Designing an antibody Fv against NrdH

The target is NrdH, a small glutaredoxin-like protein from Microbacterium.

Target sequence: MSLPSHLTAPPSGDITVWTKPSCVQCTAVKRRLTEAGVPFTERDLTAEEHESDLEYFRKLGYRSAPITAHGAVAVPGFVPAEIDRIIAAWRAEKDAEVGA

The site consists mostly of loops, around Lys20, Leu45 to Ala47, Gly61 to Pro66 and Gly77 to Val79, bordered by helical residues such as Gln25, Glu51 and Arg58.

Starting Fv: VH: QVQLVESGGGVVQPGGSLRLSCAASGFTFSKSDMHWVRQVPGKGLEWVAIIEYKRGNKYYADSVQGRFTISRDNSKKTLFLRMNSLRAEDTAVYYCAKSKFLDDPFDYWGQGTLVTVSS VL: DIQMTQSPSTLSASVGDRVTITCRASQGISNNLAWYQQKPGKAPKLLIYKASTLQSGVPSRFSGSGSGTEFTLTITSLQPEDFATYYCQQTLKLPTFGQGTKVEIK

In silico complex, binder last:
Amino acid sequence: MSLPSHLTAPPSGDITVWTKPSCVQCTAVKRRLTEAGVPFTERDLTAEEHESDLEYFRKLGYRSAPITAHGAVAVPGFVPAEIDRIIAAWRAEKDAEVGA
Amino acid sequence: QVQLVESGGGVVQPGGSLRLSCAASGFTFSKSDMHWVRQVPGKGLEWVAIIEYKRGNKYYADSVQGRFTISRDNSKKTLFLRMNSLRAEDTAVYYCAKSKFLDDPFDYWGQGTLVTVSS
Amino acid sequence: DIQMTQSPSTLSASVGDRVTITCRASQGISNNLAWYQQKPGKAPKLLIYKASTLQSGVPSRFSGSGSGTEFTLTITSLQPEDFATYYCQQTLKLPTFGQGTKVEIK
């Protein structure tokens, strides 16, 4: 799943997790990122300030949470291997920035 | 105790109209997304429509788009399905079901009401 | 639309058997999959959501696995009350169901 640049929300290279209240799998994603030392921004899809995010996902037809994104790539659930691939892509980008 | 009770089913001729109701109790109706799901007797399940709790957005299966209208009355804890231009293929048991916002699944279902479209 | 295909369509088994039902999605859905049980004349009942999470009150002999496009429902020791039709449903987008798997007593 690819996202337009305006929905990757945080500054370039950051990870965003779209969540909802009382969501066990949202907690699991956040925990996996935290334990990996990976920073992220959380955006609650029920909050009024994130209404445009919700409308964008609705236009794509997506109706699940959590959604975890890095750049234009998003994972619409909690599958550890999928989250680990997001983490690996983030680390590779950060390593390239430091090595440059 | 969550309870969903459908009513309004019956026999109707092709091209006719029918309005189904679903009375809800035992949960916060105004905070639940509500759905209609149908099943042709002896066949599988087909999702029909959703009305979301937050903004009341409505979405429909392609097979019913433009002919069916989902609506809700939160004060009466009632879900509705208005069916127009009915066809033989709309013959089914119609269930109402609830889900949480942005959450599968359909955790509670009614027992259904039969709609028969025949000449 | 995301198409959901179940196999087998019908399965004959004895009490105590291990039963496995497969569901395949036409595109990746991560873990956004639910399983339902339906007995004749009754509404469907939720068994599993998010591919592997057991709904409250569902016996532990039911389990789900899979991600992406391939998913399984397993009953580790079939009981007399488990004879039913089972449906998978993707929950990534607007709902679509598999065609069902009928589990019959041998």

Nothing here is measured in a lab: structures and outcomes alike are computed predictions. Numbering is sequential along each chain. Binder residues are marked VH or VL, and unmarked residues are the target's. Each variant is built on, and compared with, the reference, meaning the best design so far.

1. Q: Does VH F101L, in CDR-H3, improve complementarity with the target? A: Yes, predicted binding improves. The old ring lies against Leu45, Thr46 and Leu54. The leucine keeps Thr46, adds Pro21 and hydrogen-bonds through its backbone to Lys20, while VH Leu102 shifts from Arg63 to Lys20. The smaller side chain may let the loop settle closer. This variant becomes the reference.

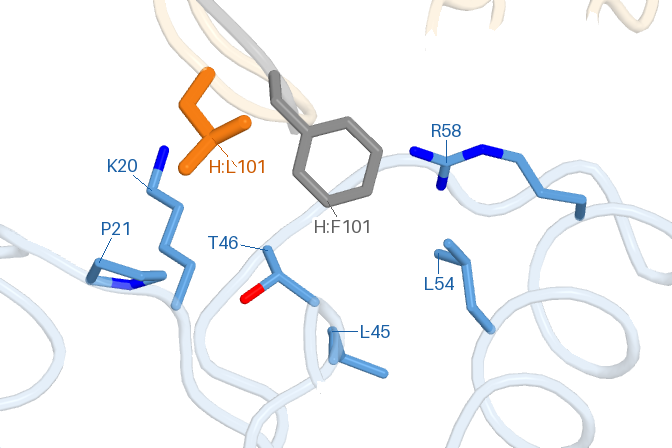
VH F101L near Lys20, Pro21, Leu45 and Thr46, with the old side chain gray, the new one orange and target residues blue. Dashes in these pictures mark polar contacts in a single prediction; only those that persist from model to model count as bonds in the text.

2. Q: My budget covers only variants predicted to bind better. Does VL K93H, in CDR-L3, qualify? A: It doesn't; predicted binding falls sharply. The lysine rests against Gly61 and Tyr62, whereas histidine yields no reliable pose. A short ring may be a poor substitute for that long, flexible chain.

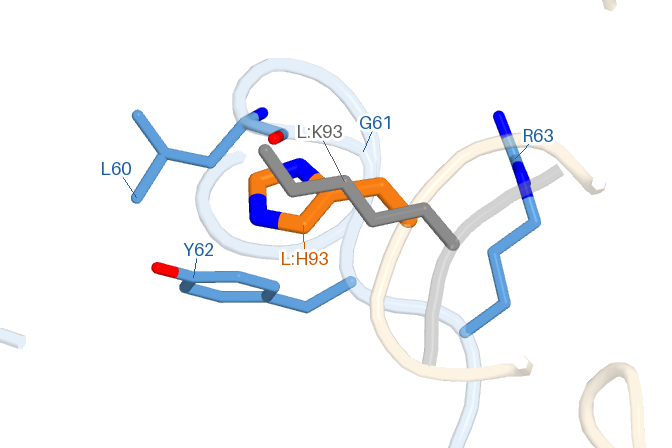
VL K93H near Gly61 and Tyr62.

3. Q: Is VL L94W, in CDR-L3, deleterious to binding? A: No, it is predicted to be about neutral. Leucine touches Arg63, and tryptophan also reaches Arg58 and Gly61. New hydrogen bonds form nearby, but VH Glu52 loses its salt bridge to Arg63, so gains and losses may cancel. The reference stays.

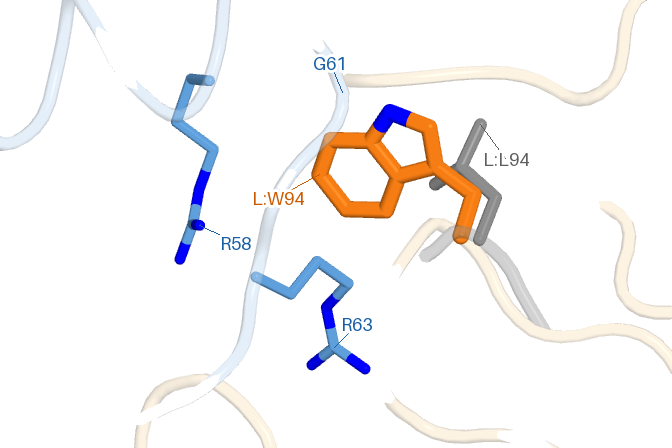
VL L94W near Arg58, Gly61 and Arg63.

4. Q: Does VH L102W, in CDR-H3, improve the fit? A: No, predicted binding is far worse. The leucine nestles against Lys20 and Leu45, and with tryptophan the complex cannot be placed with confidence. The space probably cannot hold a double ring.

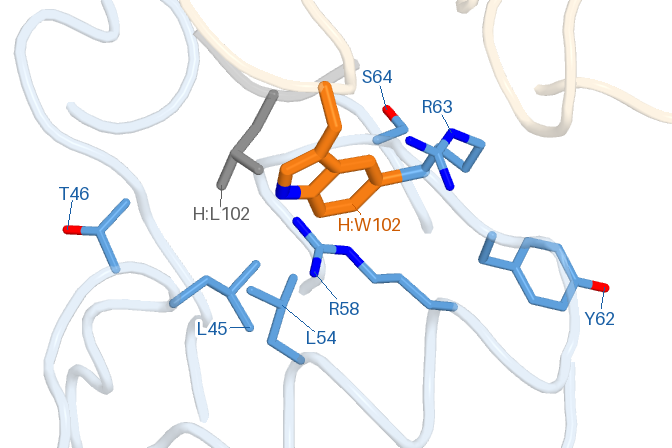
VH L102W near Leu45, Leu54 and Arg63.

5. Q: Does VH N57S (CDR-H2) with VL N31D (CDR-L1) earn a place in the budget? A: It does; predicted binding goes up. VH Asn57 only grazes Glu55, and serine makes no lasting contact. VL Asp31 keeps the asparagine's packing and backbone hydrogen bond at Phe78, adds Gly77, and gives up Gln25 and Val79. These contacts do not explain the gain, and neither mutation can be credited alone. Both enter the reference.

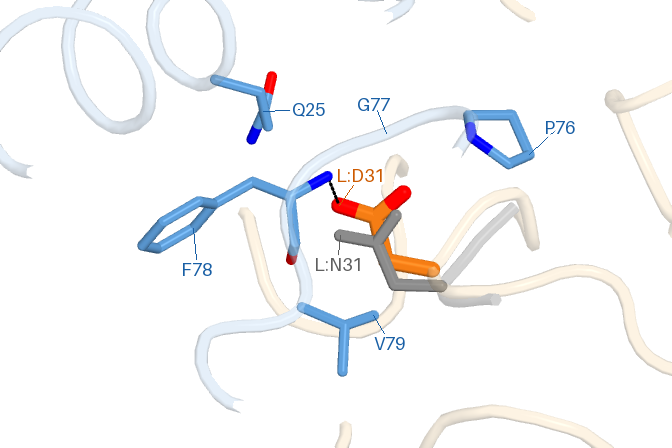
VL N31D near Gln25, Gly77, Phe78 and Val79.

6. Q: Does VL L92T, in CDR-L3, harm binding? A: Yes, severely, in the prediction. The leucine packs against Tyr62 and Pro76 while its backbone pairs with that of Arg63. Threonine leaves no dependable pose, perhaps because it is too short and polar for this hydrophobic patch.

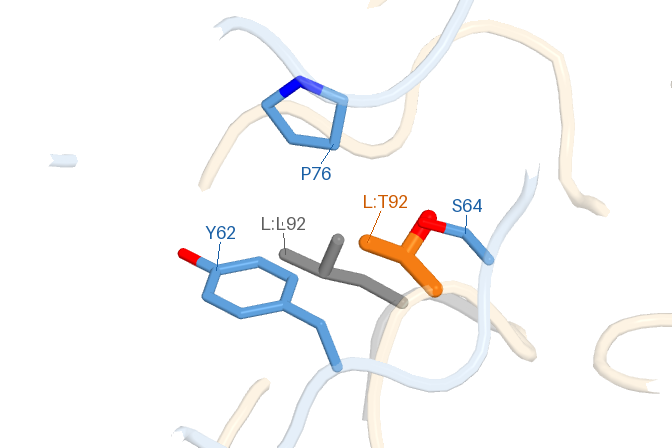
VL L92T near Tyr62 and Pro76.

7. Q: Do VL N32S (CDR-L1) and VL T91Q (CDR-L3) together improve complementarity? A: No, predicted binding worsens. Both positions only skim the region around Ser64, before and after. Elsewhere, hydrogen bonds from VH Asp103 to Ala65 and from VL Ser30 to Glu82 disappear. The effect may be indirect, and either mutation could be responsible.

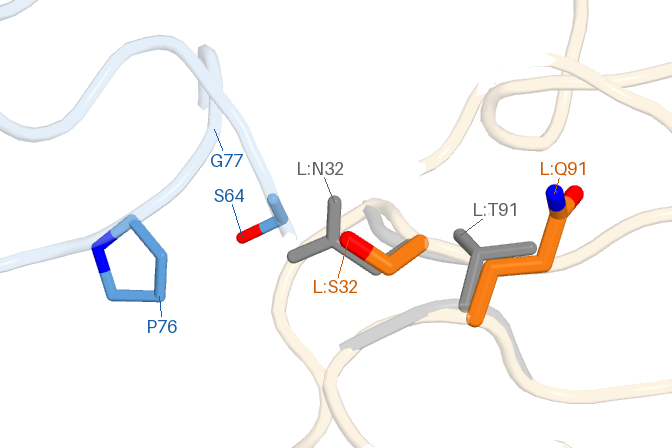
VL N32S and T91Q near Ser64, Pro76 and Gly77.

8. Q: Does VH D104N (CDR-H3) with VL D31Y (CDR-L1) qualify for the budget? A: It doesn't; predicted binding drops steeply. In the reference, VH Asp104 forms a salt bridge with Lys20 and VL Asp31 sits against Gly77 and Phe78. The variant has no trustworthy pose. Lost charge, added bulk or both could be the cause.

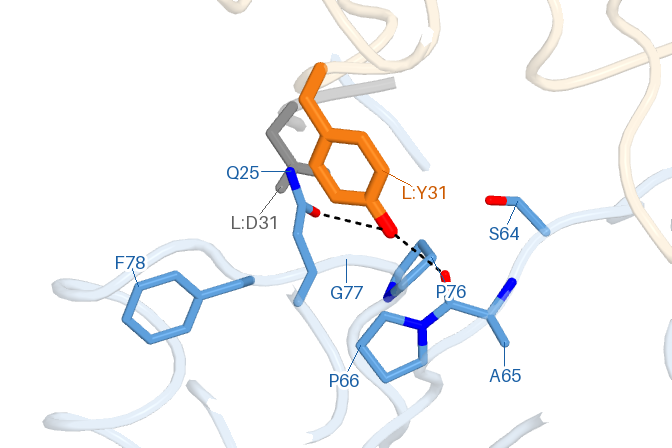
VL D31Y near Gly77 and Phe78.

9. Q: Is VL L94W deleterious on the current reference? A: Yes, predicted binding declines. Tryptophan again extends from Arg63 to Arg58 and Gly61, and again the VH Glu52 salt bridge to Arg63 goes. This time VH Leu101 also loses its bond to Lys20. A mutation's effect can evidently depend on its background.

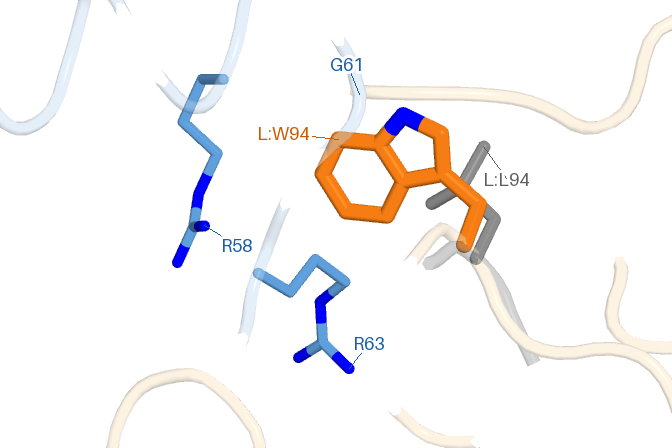
VL L94W near Arg58, Gly61 and Arg63.

10. Q: Does VH K100L, in CDR-H3, improve the interface? A: No, predicted binding is much worse. Neither side chain holds a steady contact with the target, and the loss of the bond between VL Ser30 and Glu82 hardly explains so large a drop. The lysine may support the loop's shape.

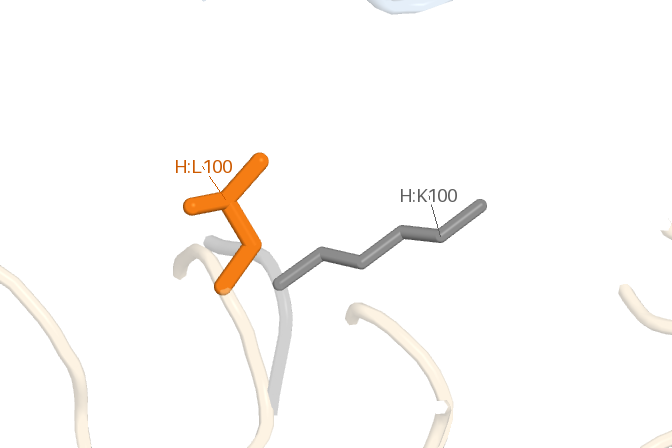
VH K100L, with no target residue close enough to draw.

11. Q: Is VL L94S worth a place in the budget? A: No, predicted binding goes down. Leucine packs against Arg63, while serine merely brushes it and Gly61. Since tryptophan brings no gain either, a medium-sized hydrophobic side chain seems to suit this spot.

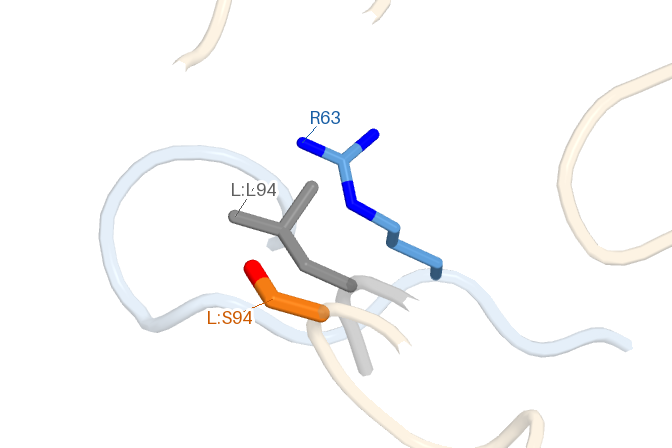
VL L94S near Arg63.

12. Q: Is VH L102Y deleterious? A: Yes, strongly so in the prediction. Leucine touches Lys20, Leu45 and Leu54, but tyrosine keeps only Lys20, and contacts with Glu55 and Glu82 vanish elsewhere. Together with the tryptophan result, this suggests that large aromatic rings fit poorly here.

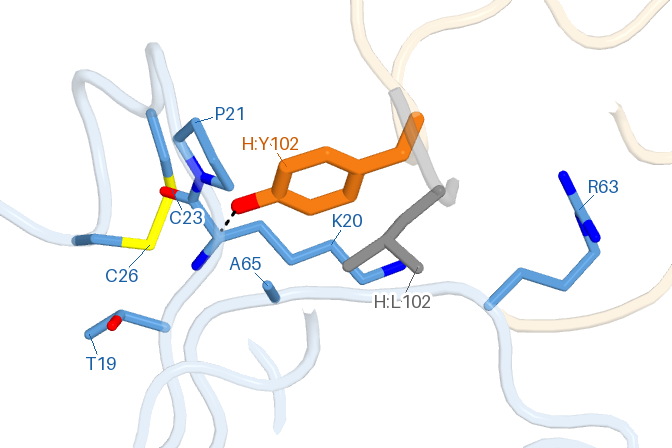
VH L102Y near Lys20, Arg63 and Ala65.

13. Q: Does VH L101N improve complementarity? A: No, predicted binding worsens. Asparagine keeps Thr46 but loses the leucine's contact with Pro21 and its backbone bond to Lys20. The two are similar in size, so this position probably prefers a nonpolar side chain.

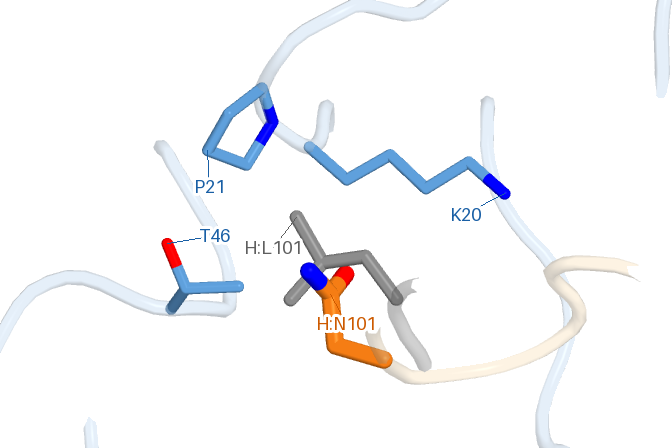
VH L101N near Lys20, Pro21 and Thr46.

14. Q: Does VH D103N (CDR-H3) with VL T53V (CDR-L2) make the budget? A: It doesn't; predicted binding falls a long way. VH Asp103 forms a salt bridge with Lys20 and contacts Arg63, Ser64 and Ala65, whereas asparagine retains only packing against Arg63. VL Val53 lacks the hydroxyl that threonine offers Gln25. Both mutations remove polar contacts, and their shares cannot be separated.

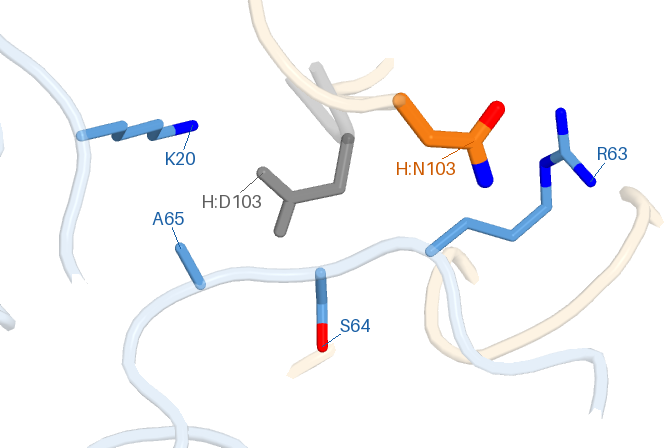
VH D103N near Lys20, Arg63, Ser64 and Ala65.

15. Q: Is VH P105R, in CDR-H3, deleterious? A: No, it is predicted to be advantageous. Neither residue steadily touches the target, but the loop's contacts shift. VH Leu102 gains backbone hydrogen bonds to Lys20 and Ala65 and packs against Ser64, while VH Asp103 loses its bonds to Lys20 and Arg63 and VH Leu101 leaves Pro21. Replacing the rigid proline may let the loop reseat. This variant becomes the reference.

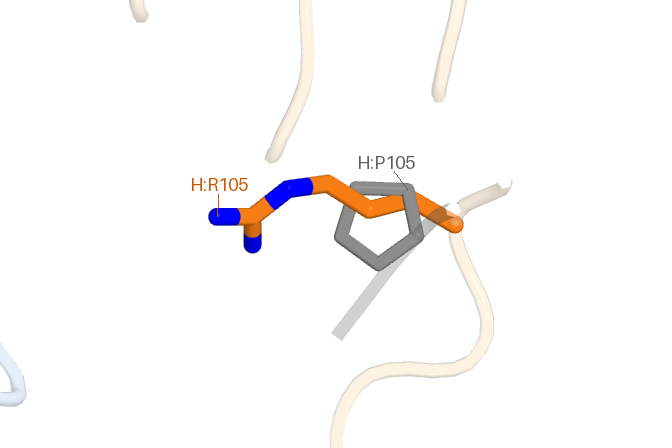
VH P105R, with no target residue close enough to draw.

16. Q: Do VH K54Y (CDR-H2) and VL K50H (CDR-L2) together improve the fit? A: No, predicted binding is far worse. VH Tyr54 trades a hydrogen bond to the Thr46 backbone for packing against Glu51, Ser52 and Glu55. VL His50 bonds to Lys20, abandoning Gln25 and Ala65. Despite new contacts elsewhere, VH Arg55 loses its salt bridge to Glu51, and VH Leu101 and Leu102 lose their bonds to Lys20. The pose appears to shift, and neither mutation is tested alone.

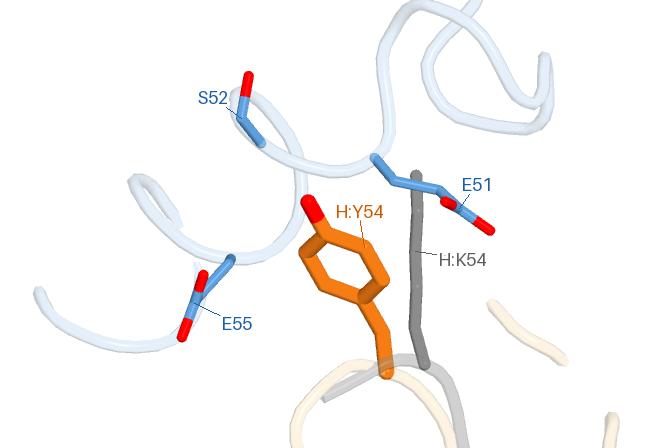
VH K54Y near Glu51, Ser52 and Glu55, with the old binder laid onto the new pose.

The best design is variant 15, which carries VH N57S, F101L and P105R with VL N31D. Its modelled interface is confident, and its predicted binding is far better than the starting design's.

Final Fv: VH: QVQLVESGGGVVQPGGSLRLSCAASGFTFSKSDMHWVRQVPGKGLEWVAIIEYKRGSKYYADSVQGRFTISRDNSKKTLFLRMNSLRAEDTAVYYCAKSKLLDDRFDYWGQGTLVTVSS VL: DIQMTQSPSTLSASVGDRVTITCRASQGISDNLAWYQQKPGKAPKLLIYKASTLQSGVPSRFSGSGSGTEFTLTITSLQPEDFATYYCQQTLKLPTFGQGTKVEIK

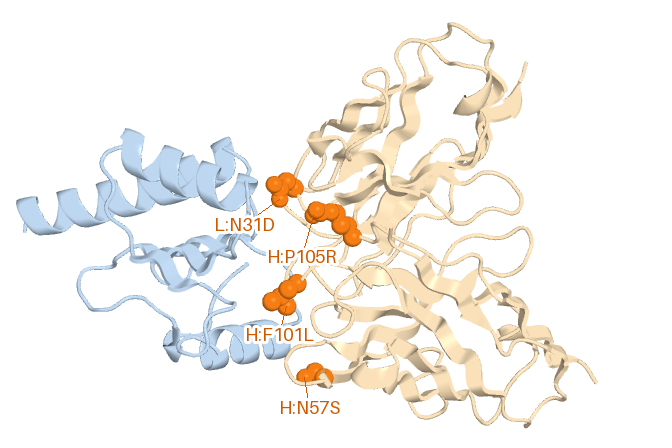
The whole final complex, with the target pale blue, the binder pale orange and side chains that differ from the start as orange spheres.

What does NrdH want from a binder? The predictions favor leucines at VH 101 and 102, packing near Thr46 and Leu45 with their backbones bonded to Lys20. They also favor VL Leu92, Lys93 and Leu94 along Gly61 to Arg63, with VL Leu92 reaching Pro76. Complementary charges surround this core: VH Glu52 and Asp104 meet Arg63, and VH Arg55 meets Glu51 and Glu55. VH Lys54, VL Lys50 and VL Asp31 bond to the target's backbone. Away from direct contact, lysine is preferred at VH 100 and arginine at VH 105.

The predictions argue against aromatic rings at VH 101 and 102, histidine at VL 93, tryptophan at VL 94, and small polar replacements for the leucines at VH 101, VL 92 and VL 94. Neutralizing VH Asp103 or Asp104, or replacing VH Lys54 or VL Lys50, also looks risky, though that evidence comes only from paired mutations.